The target is the probable chemoreceptor glutamine deamidase CheD from Silvibacterium.

Target sequence: MEHLQLKAHHRIYIGEVYASSEPLILQTLLGSCVAVCLRDPVSQVGGMNHILLPWSSSEAHETRFGVHAMELLINETMKRGALRSRLEAKAFGAANVLHVLQRPSVGEMNAAFVREFLATEGIPLLGHRLGGTQALQVSFRTDTGRTLVRTADGSRLQKIVHEEESYRIAHRGEEDATGDITLF

Starting minibinder sequence: DEDIEELIDAVEDNDLDRVIDILDNNPYFSYYVADEPDEIILAAAYNDPDSDEITIVIIYIDKDTGELTYKEYVFEKDGSDVIDLIWDLI

Co-folded model of the target and the binder:
Amino acid sequence: MEHLQLKAHHRIYIGEVYASSEPLILQTLLGSCVAVCLRDPVSQVGGMNHILLPWSSSEAHETRFGVHAMELLINETMKRGALRSRLEAKAFGAANVLHVLQRPSVGEMNAAFVREFLATEGIPLLGHRLGGTQALQVSFRTDTGRTLVRTADGSRLQKIVHEEESYRIAHRGEEDATGDITLF
Amino acid sequence: DEDIEELIDAVEDNDLDRVIDILDNNPYFSYYVADEPDEIILAAAYNDPDSDEITIVIIYIDKDTGELTYKEYVFEKDGSDVIDLIWDLI
């Protein structure tokens, strides 16, 4: 029991990435966003991101954003001693927490992107909880690769929804600024 | 505690559906899921706001046999985050 008080924690917010070669508990709250956990089981380096693809009339812009977010996570693990060829993944989130009827939902787009990226890169997806309608609290232990997943409700759900909307509003202008171009 | 006894009875009856139903429908319970190669772990915490104790029931589901087993732990409330207690028990 005396060992219980020494664990370090790090919370991952929308758009953030973190990786560690030391034992660390990475935590995040997910509505329509996806968290990807990567780990090299030999070096015990692990990391987590938190992705929300920007809404865009340009599918290419959304793809570039998602690829960049994943490449940052991969690079952060490799900087700390992971080998790309040994990385294993778990992925969570992508829920339709607002029960939108329009298709595809933000969650469906995020989940499809992550699944396709991991398959193209040859990174095995060893565990997942993607989709559904329930927001999630995810905790990931970098040294063992274990995850603890719980549904989020009540005020926690309201916070998640608010944070996702605020993020989308704050980043809508970036899309508009970069969405048009034909220069000679 | 009667709520904890009900959960344990469901585990001892090997009744996973009833375990999930109890955990989903009693607001004093919360639980985390760990999906591991050989087992699924349901880490349940029972927090009665009128009590000075938190009870954690770690429920193990063997993926090969479907057998449920459990361990029960009782802690005095001291401000510790429940998930940290769970991490140290699993």

All structures and binding outcomes here were predicted by a computational model, not measured.

## Trial 1: Strand 1 and helix 3

Tyr32Val/Val33Tyr/Ile83Tyr/Trp87Gln ranked far worse than the starting design, the initial baseline. Binder Tyr32, Ile83 and Trp87 had all rested on target Leu148, with Trp87 also covering Ile25, Ser139, Arg141 and Arg146. Stripping two aromatic rings from this patch plausibly hurt, but the variant could not be placed reliably, so its contacts were unknown.

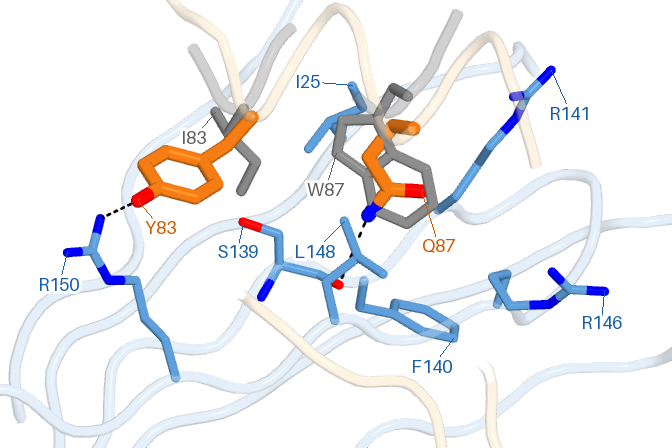
Trp87Gln and Ile83Tyr, with old side chains gray, new ones orange, and target residues including Ile25, Ser139 and Leu148 blue. These views use one predicted model apiece and draw its polar contacts as dashes; the description keeps to bonds found in a majority of the models.

## Trial 2: Charges and a proline

Tyr31Arg/Glu36Met/Glu39Leu/Asp88Pro came out far behind in the prediction, with no trustworthy binding geometry. It removed the binder acids that had formed salt bridges, Glu36 with target Arg146 and Asp88 with target Lys7. A poorer charge match to this basic surface may have contributed, as may a proline in helix 3.

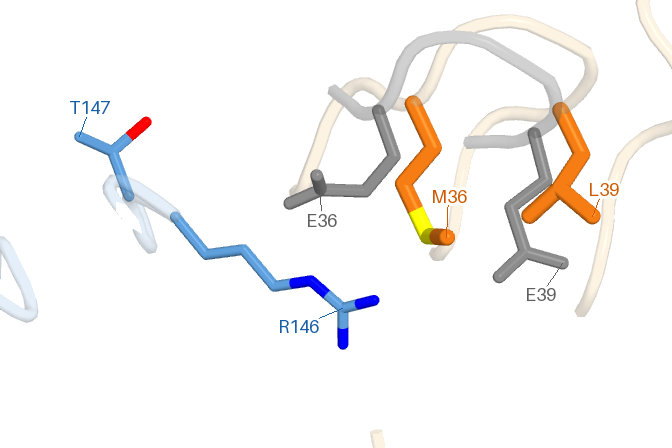
Glu36Met and Glu39Leu beside target Arg146 and Thr147.

## Trial 3: Positions 83 and 87

Ile83Trp/Trp87Asp was predicted to diminish binding sharply. No convincing complex emerged. A small acid would be a poor cover for target Ile25 and Leu148, where binder Trp87 had lain, and a tryptophan one helical turn away did not compensate.

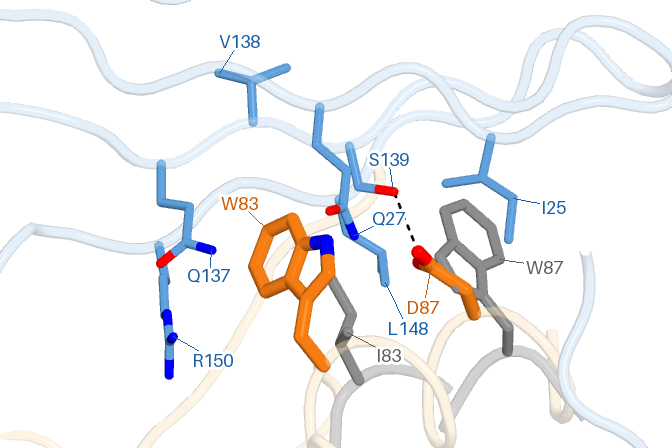
Trp87Asp and Ile83Trp with target Ile25, Gln27, Ser139 and Leu148.

## Trial 4: Position 33 and helix 3

Val33Ile/Asp84Leu/Ile86Leu/Asp88Asn ranked far worse. Binder residue 33 kept its backbone hydrogen bond to target Val149. In the binder's helix, however, residue 84 lost its hydrogen bond to target His9, residue 88 lost its salt bridge to Lys7, and residues 83 and 86 loosened against Leu148. That pointed toward the helix without isolating a change.

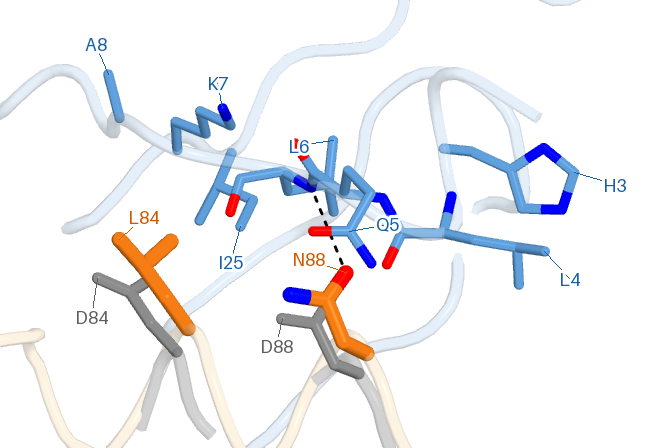
Asp84Leu and Asp88Asn near target Gln5, Leu6 and Lys7.

## Trial 5: Positions 30 and 87

Ser30Glu/Trp87Phe ranked better and became the baseline. Binder Ser30 had only grazed target Arg150, whereas the longer, negative Glu30 formed a salt bridge with it. Binder Phe87 gave up tryptophan's hydrogen bond to target Ser139, but kept a ring against Ile25 and Leu148 and bonded through its backbone to Arg141. Either change, or both, could have supplied the gain.

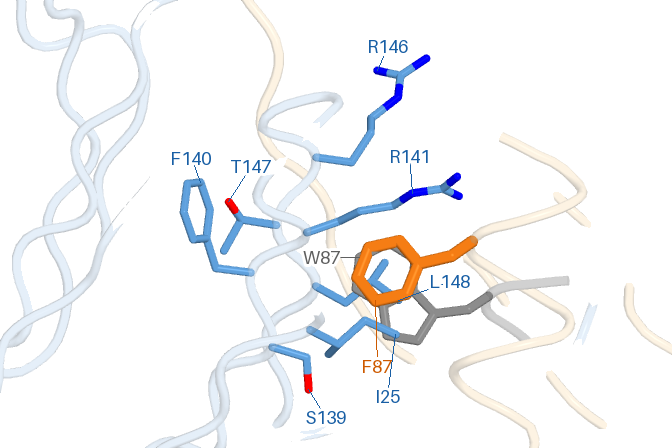
Trp87Phe among target Ile25, Ser139, Arg141, Arg146 and Leu148.

## Trial 6: Four polar replacements

Val33Asn/Ala34Thr/Ile83Ser/Asp88His fell far behind the new baseline in the prediction. Binder Asp88 had been pairing with target Lys7 and Arg141, while His88 lay against target Met1 and Leu4 instead. Binder Glu36 also lost its salt bridge to target Arg146. With the backbone bond at binder position 33 intact, lost charge pairing was a reasonable suspect.

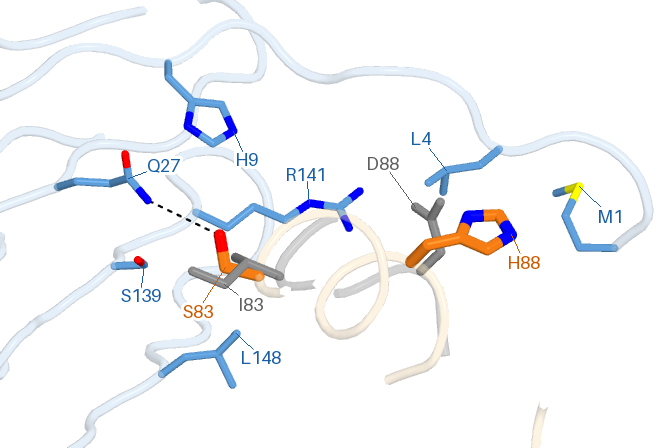
Asp88His and Ile83Ser with target Met1, Leu4, His9 and Arg141.

## Trial 7: Position 22 and around helix 3

Ile22Leu/Ser80Leu/Asp84Ser/Leu85Ala was predicted to boost binding, and all four changes joined the baseline. Binder Ser84 preserved the hydrogen bond to target His9, and binder Asp81 gained another. Unlike their predecessors, binder Ala85 settled against target Leu4 and Leu80 brushed it, while Leu22 made no lasting contact. Together they may have fitted the target's N-terminal segment more closely.

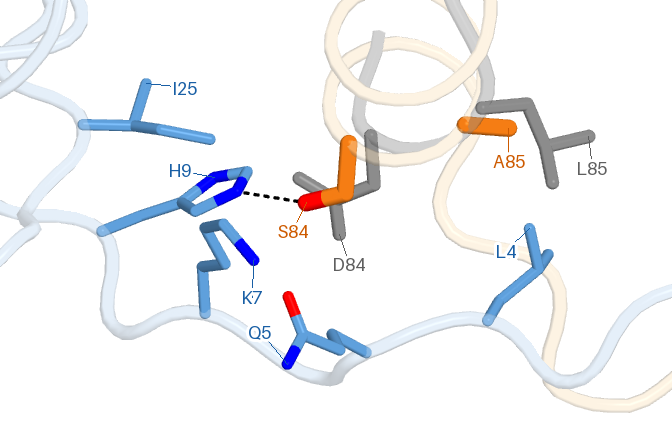
Asp84Ser and Leu85Ala beside target Leu4, Lys7 and His9.

## Trial 8: Positions 36, 41, 85 and 87

Glu36Leu/Ile41Thr/Ala85Ile/Phe87Tyr ranked far worse. Binder Tyr87 added hydrogen bonds to the target backbone at Ser139 and Arg146. Elsewhere in the binder, Leu36 scarcely reached target Arg146, Ile85 left target Leu4, and Asp88 lost its bridge to target Arg141. The new bonds apparently could not offset those losses, or perhaps the cost of burying a hydroxyl.

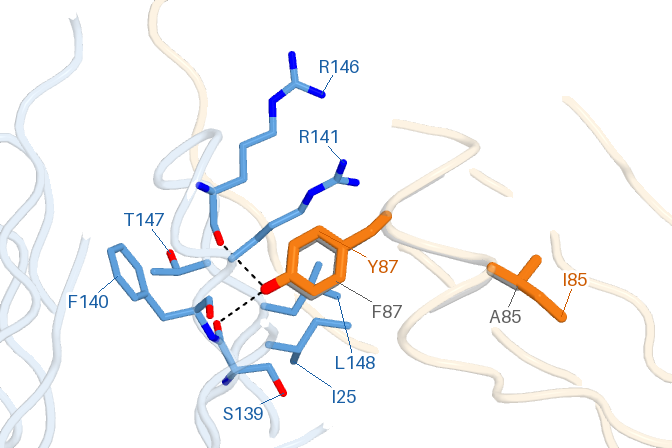
Phe87Tyr and Ala85Ile with target Ser139, Arg141, Arg146 and Leu148.

## Trial 9: Two tyrosines and two lysines

For Tyr31Asn/Tyr32Phe/Glu36Lys/Ala85Lys, the prediction was greatly diminished binding. Binder Phe32 retained tyrosine's contacts with target Leu148 and Arg150, and Asn31 stayed peripheral. Binder Lys36, though, put a positive charge beside target Arg146, and Lys85 lost touch with target Leu4. Repulsion probably contributed.

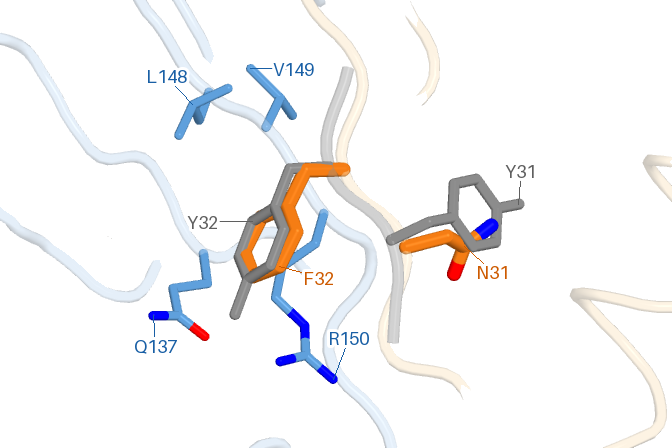
Tyr32Phe and Tyr31Asn near target Leu148, Val149 and Arg150.

## Trial 10: Strand 4

Glu72Lys/Tyr73His ranked about level with the baseline and was not kept. Neither binder position engaged the target consistently before or after, which probably explained why even a charge reversal was tolerated.

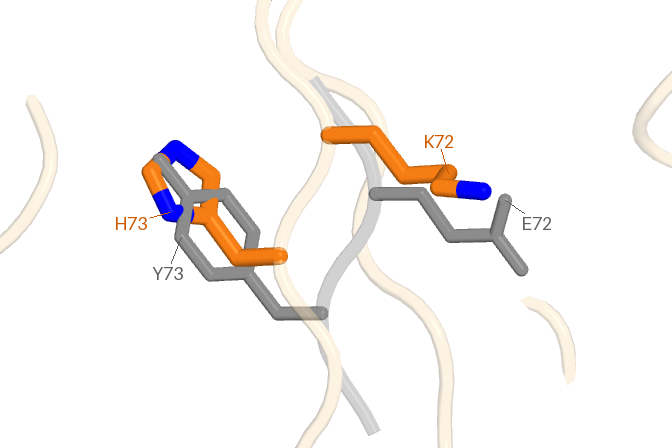
Glu72Lys and Tyr73His, with no target residue close enough to draw.

## Trial 11: Positions 36, 81, 83 and 86

Glu36Gln/Asp81Tyr/Ile83Ser/Ile86Asn came out far behind in the prediction, and its placement was uncertain. Binder Ile83 and Ile86 had covered target Ile25 and Leu148, nonpolar surfaces ill suited to serine and asparagine. The replaced acids had contacted target Arg146 and His9, so several losses may have combined.

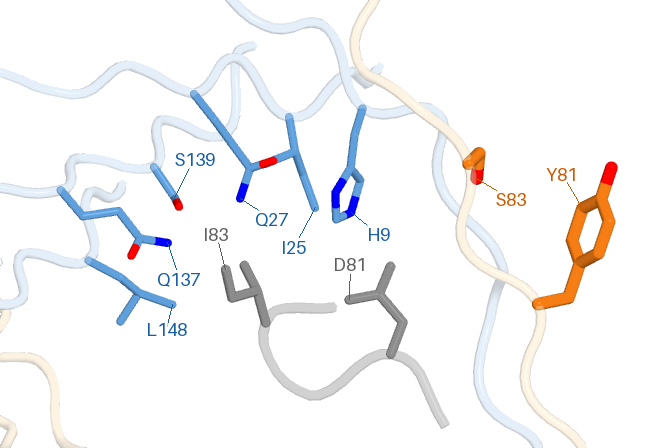
Asp81Tyr and Ile83Ser laid onto the earlier design's pose, with target His9, Ile25 and Leu148.

## Trial 12: A tyrosine and three acids

Tyr32His/Glu36Ser/Asp81Ser/Asp88Asn ranked worse. Binder His32 still lay against target Leu148 and Arg150, and binder Ser81 still bonded to target His9. But Ser36 no longer reached target Arg146, and neutral Asn88 forfeited the bridges to target Lys7 and Arg141, again suggesting that acids suited these basic neighbours.

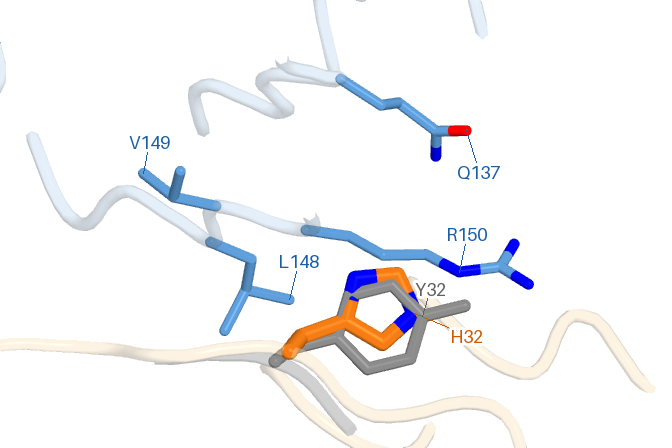
Tyr32His beside target Gln137, Leu148, Val149 and Arg150.

## Trial 13: Two smaller side chains

Val11Ala/Ile83Val left predicted binding essentially unchanged, and the baseline stood. Binder residue 11 had no regular target partner, while residue 83 exchanged contact with target Ile25 for His9. A slightly smaller nonpolar side chain seemed acceptable there.

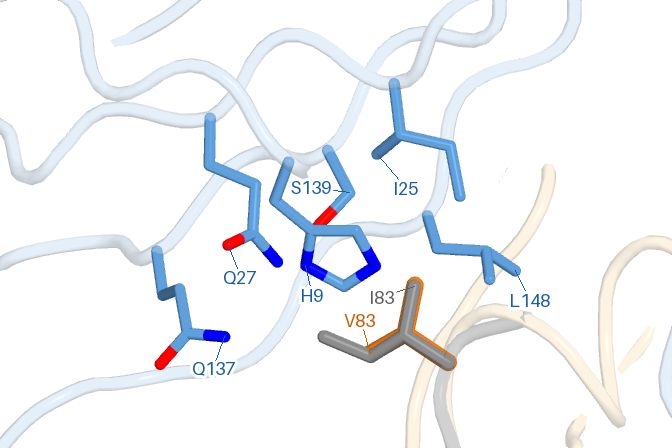
Ile83Val with target His9, Ile25, Gln27 and Leu148.

## Trial 14: Four conservative changes

Glu30Asp/Glu36Asp/Ile83Leu/Phe87Trp was predicted to diminish binding. The shorter acids formed salt bridges to target Arg150 and Arg146, binder Leu83 shifted toward target Leu148, and Trp87 regained its bond to target Ser139. Meanwhile, binder Asp81 lost its bond to target His9, and Asp88 its bridge to target Arg141. The larger ring may have nudged the helix, but these mixed contacts did not settle the cause.

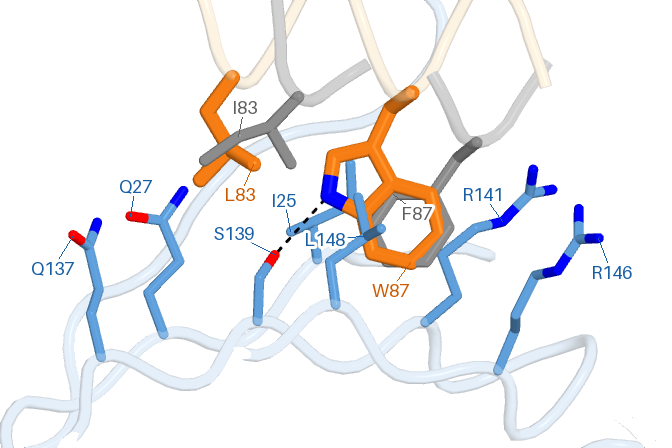
Phe87Trp and Ile83Leu among target Ile25, Ser139, Arg141 and Leu148.

## Trial 15: Positions 34 and 87

Ala34Leu/Phe87Gln ranked far worse. Binder Leu34 gained contact along target Arg146 to Leu148, and Gln87 made hydrogen bonds with target Arg141 and Arg146. Yet the ring's contacts with target Ile25, Ser139 and Phe140 vanished. Polar bonds seemed a poor substitute for broad aromatic packing, although crowding by Leu34 could not be excluded.

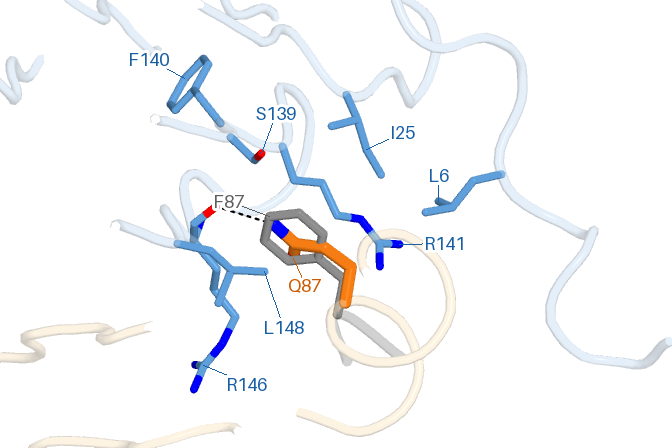
Phe87Gln with target Ile25, Ser139, Phe140, Arg141 and Arg146.

## Trial 16: Positions 36 and 87

The prediction put Glu36Gln/Phe87Lys far behind, without a dependable bound arrangement. Lysine replaced a binder ring that had lain against target Arg141 and Arg146, while a nearby acid was neutralized. Lost packing and repulsion were both plausible causes.

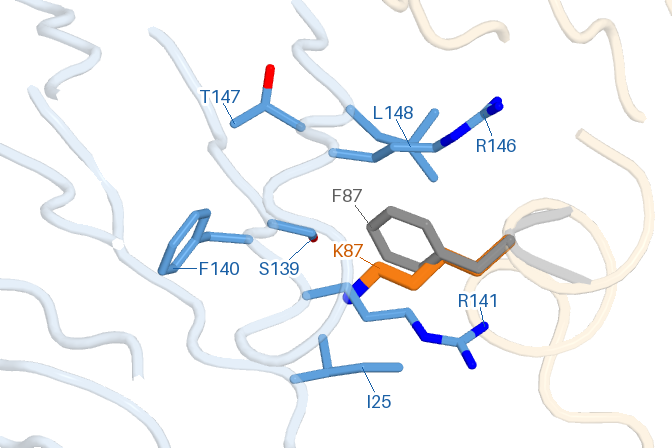
Phe87Lys laid onto the earlier design's pose, with target Arg141, Arg146 and Leu148.

## Trial 17: Positions 67 and 81

Glu67Lys/Asp81Asn ranked about the same and was not adopted. Binder residue 67 remained off the interface. Binder Asn81 only skimmed target His9, suggesting that the hydrogen bond from Asp81 was dispensable.

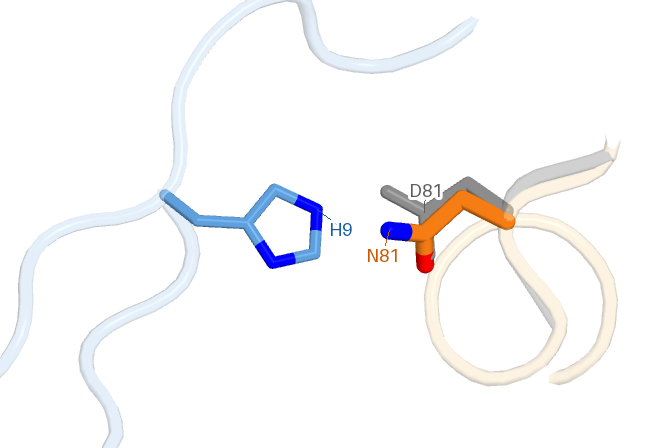
Asp81Asn beside target His9.

## The final design and what the target wants

The best design came from trial 7. It carried Ile22Leu/Ser30Glu/Ser80Leu/Asp84Ser/Leu85Ala/Trp87Phe and ranked better than the start.

Final sequence: DEDIEELIDAVEDNDLDRVIDLLDNNPYFEYYVADEPDEIILAAAYNDPDSDEITIVIIYIDKDTGELTYKEYVFEKDGLDVISAIFDLI

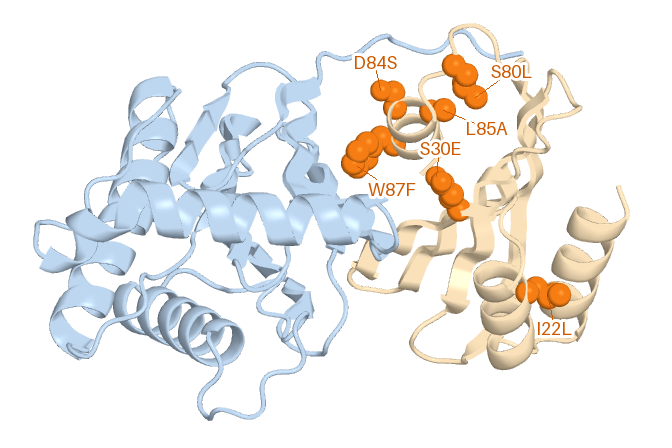
The final complex, with the target pale blue, the binder pale orange, and side chains that differ from the start as orange spheres.

The predictions favored a binder that paired its backbone at position 33 with target Val149 and covered target Ile25 and Leu148 with nonpolar surface. An aromatic ring at binder position 87, phenylalanine in the best design, sat at the centre, supported by a ring at 32 and aliphatic side chains at 83 and 86.

Around that core, they favored binder acids at 30, 36 and 88, facing target Arg150, Arg146 and the Lys7/Arg141 pair, respectively. A small hydrogen-bonding residue at binder 84 and alanine at 85 appeared to suit target His9 and Leu4.

The predictions argued against a charged or amide side chain at binder 87, polar replacements at 83 and 86, a positive charge at 36, and losing the acid at 88. Because every trial combined changes, these preferences for individual positions remained inferences.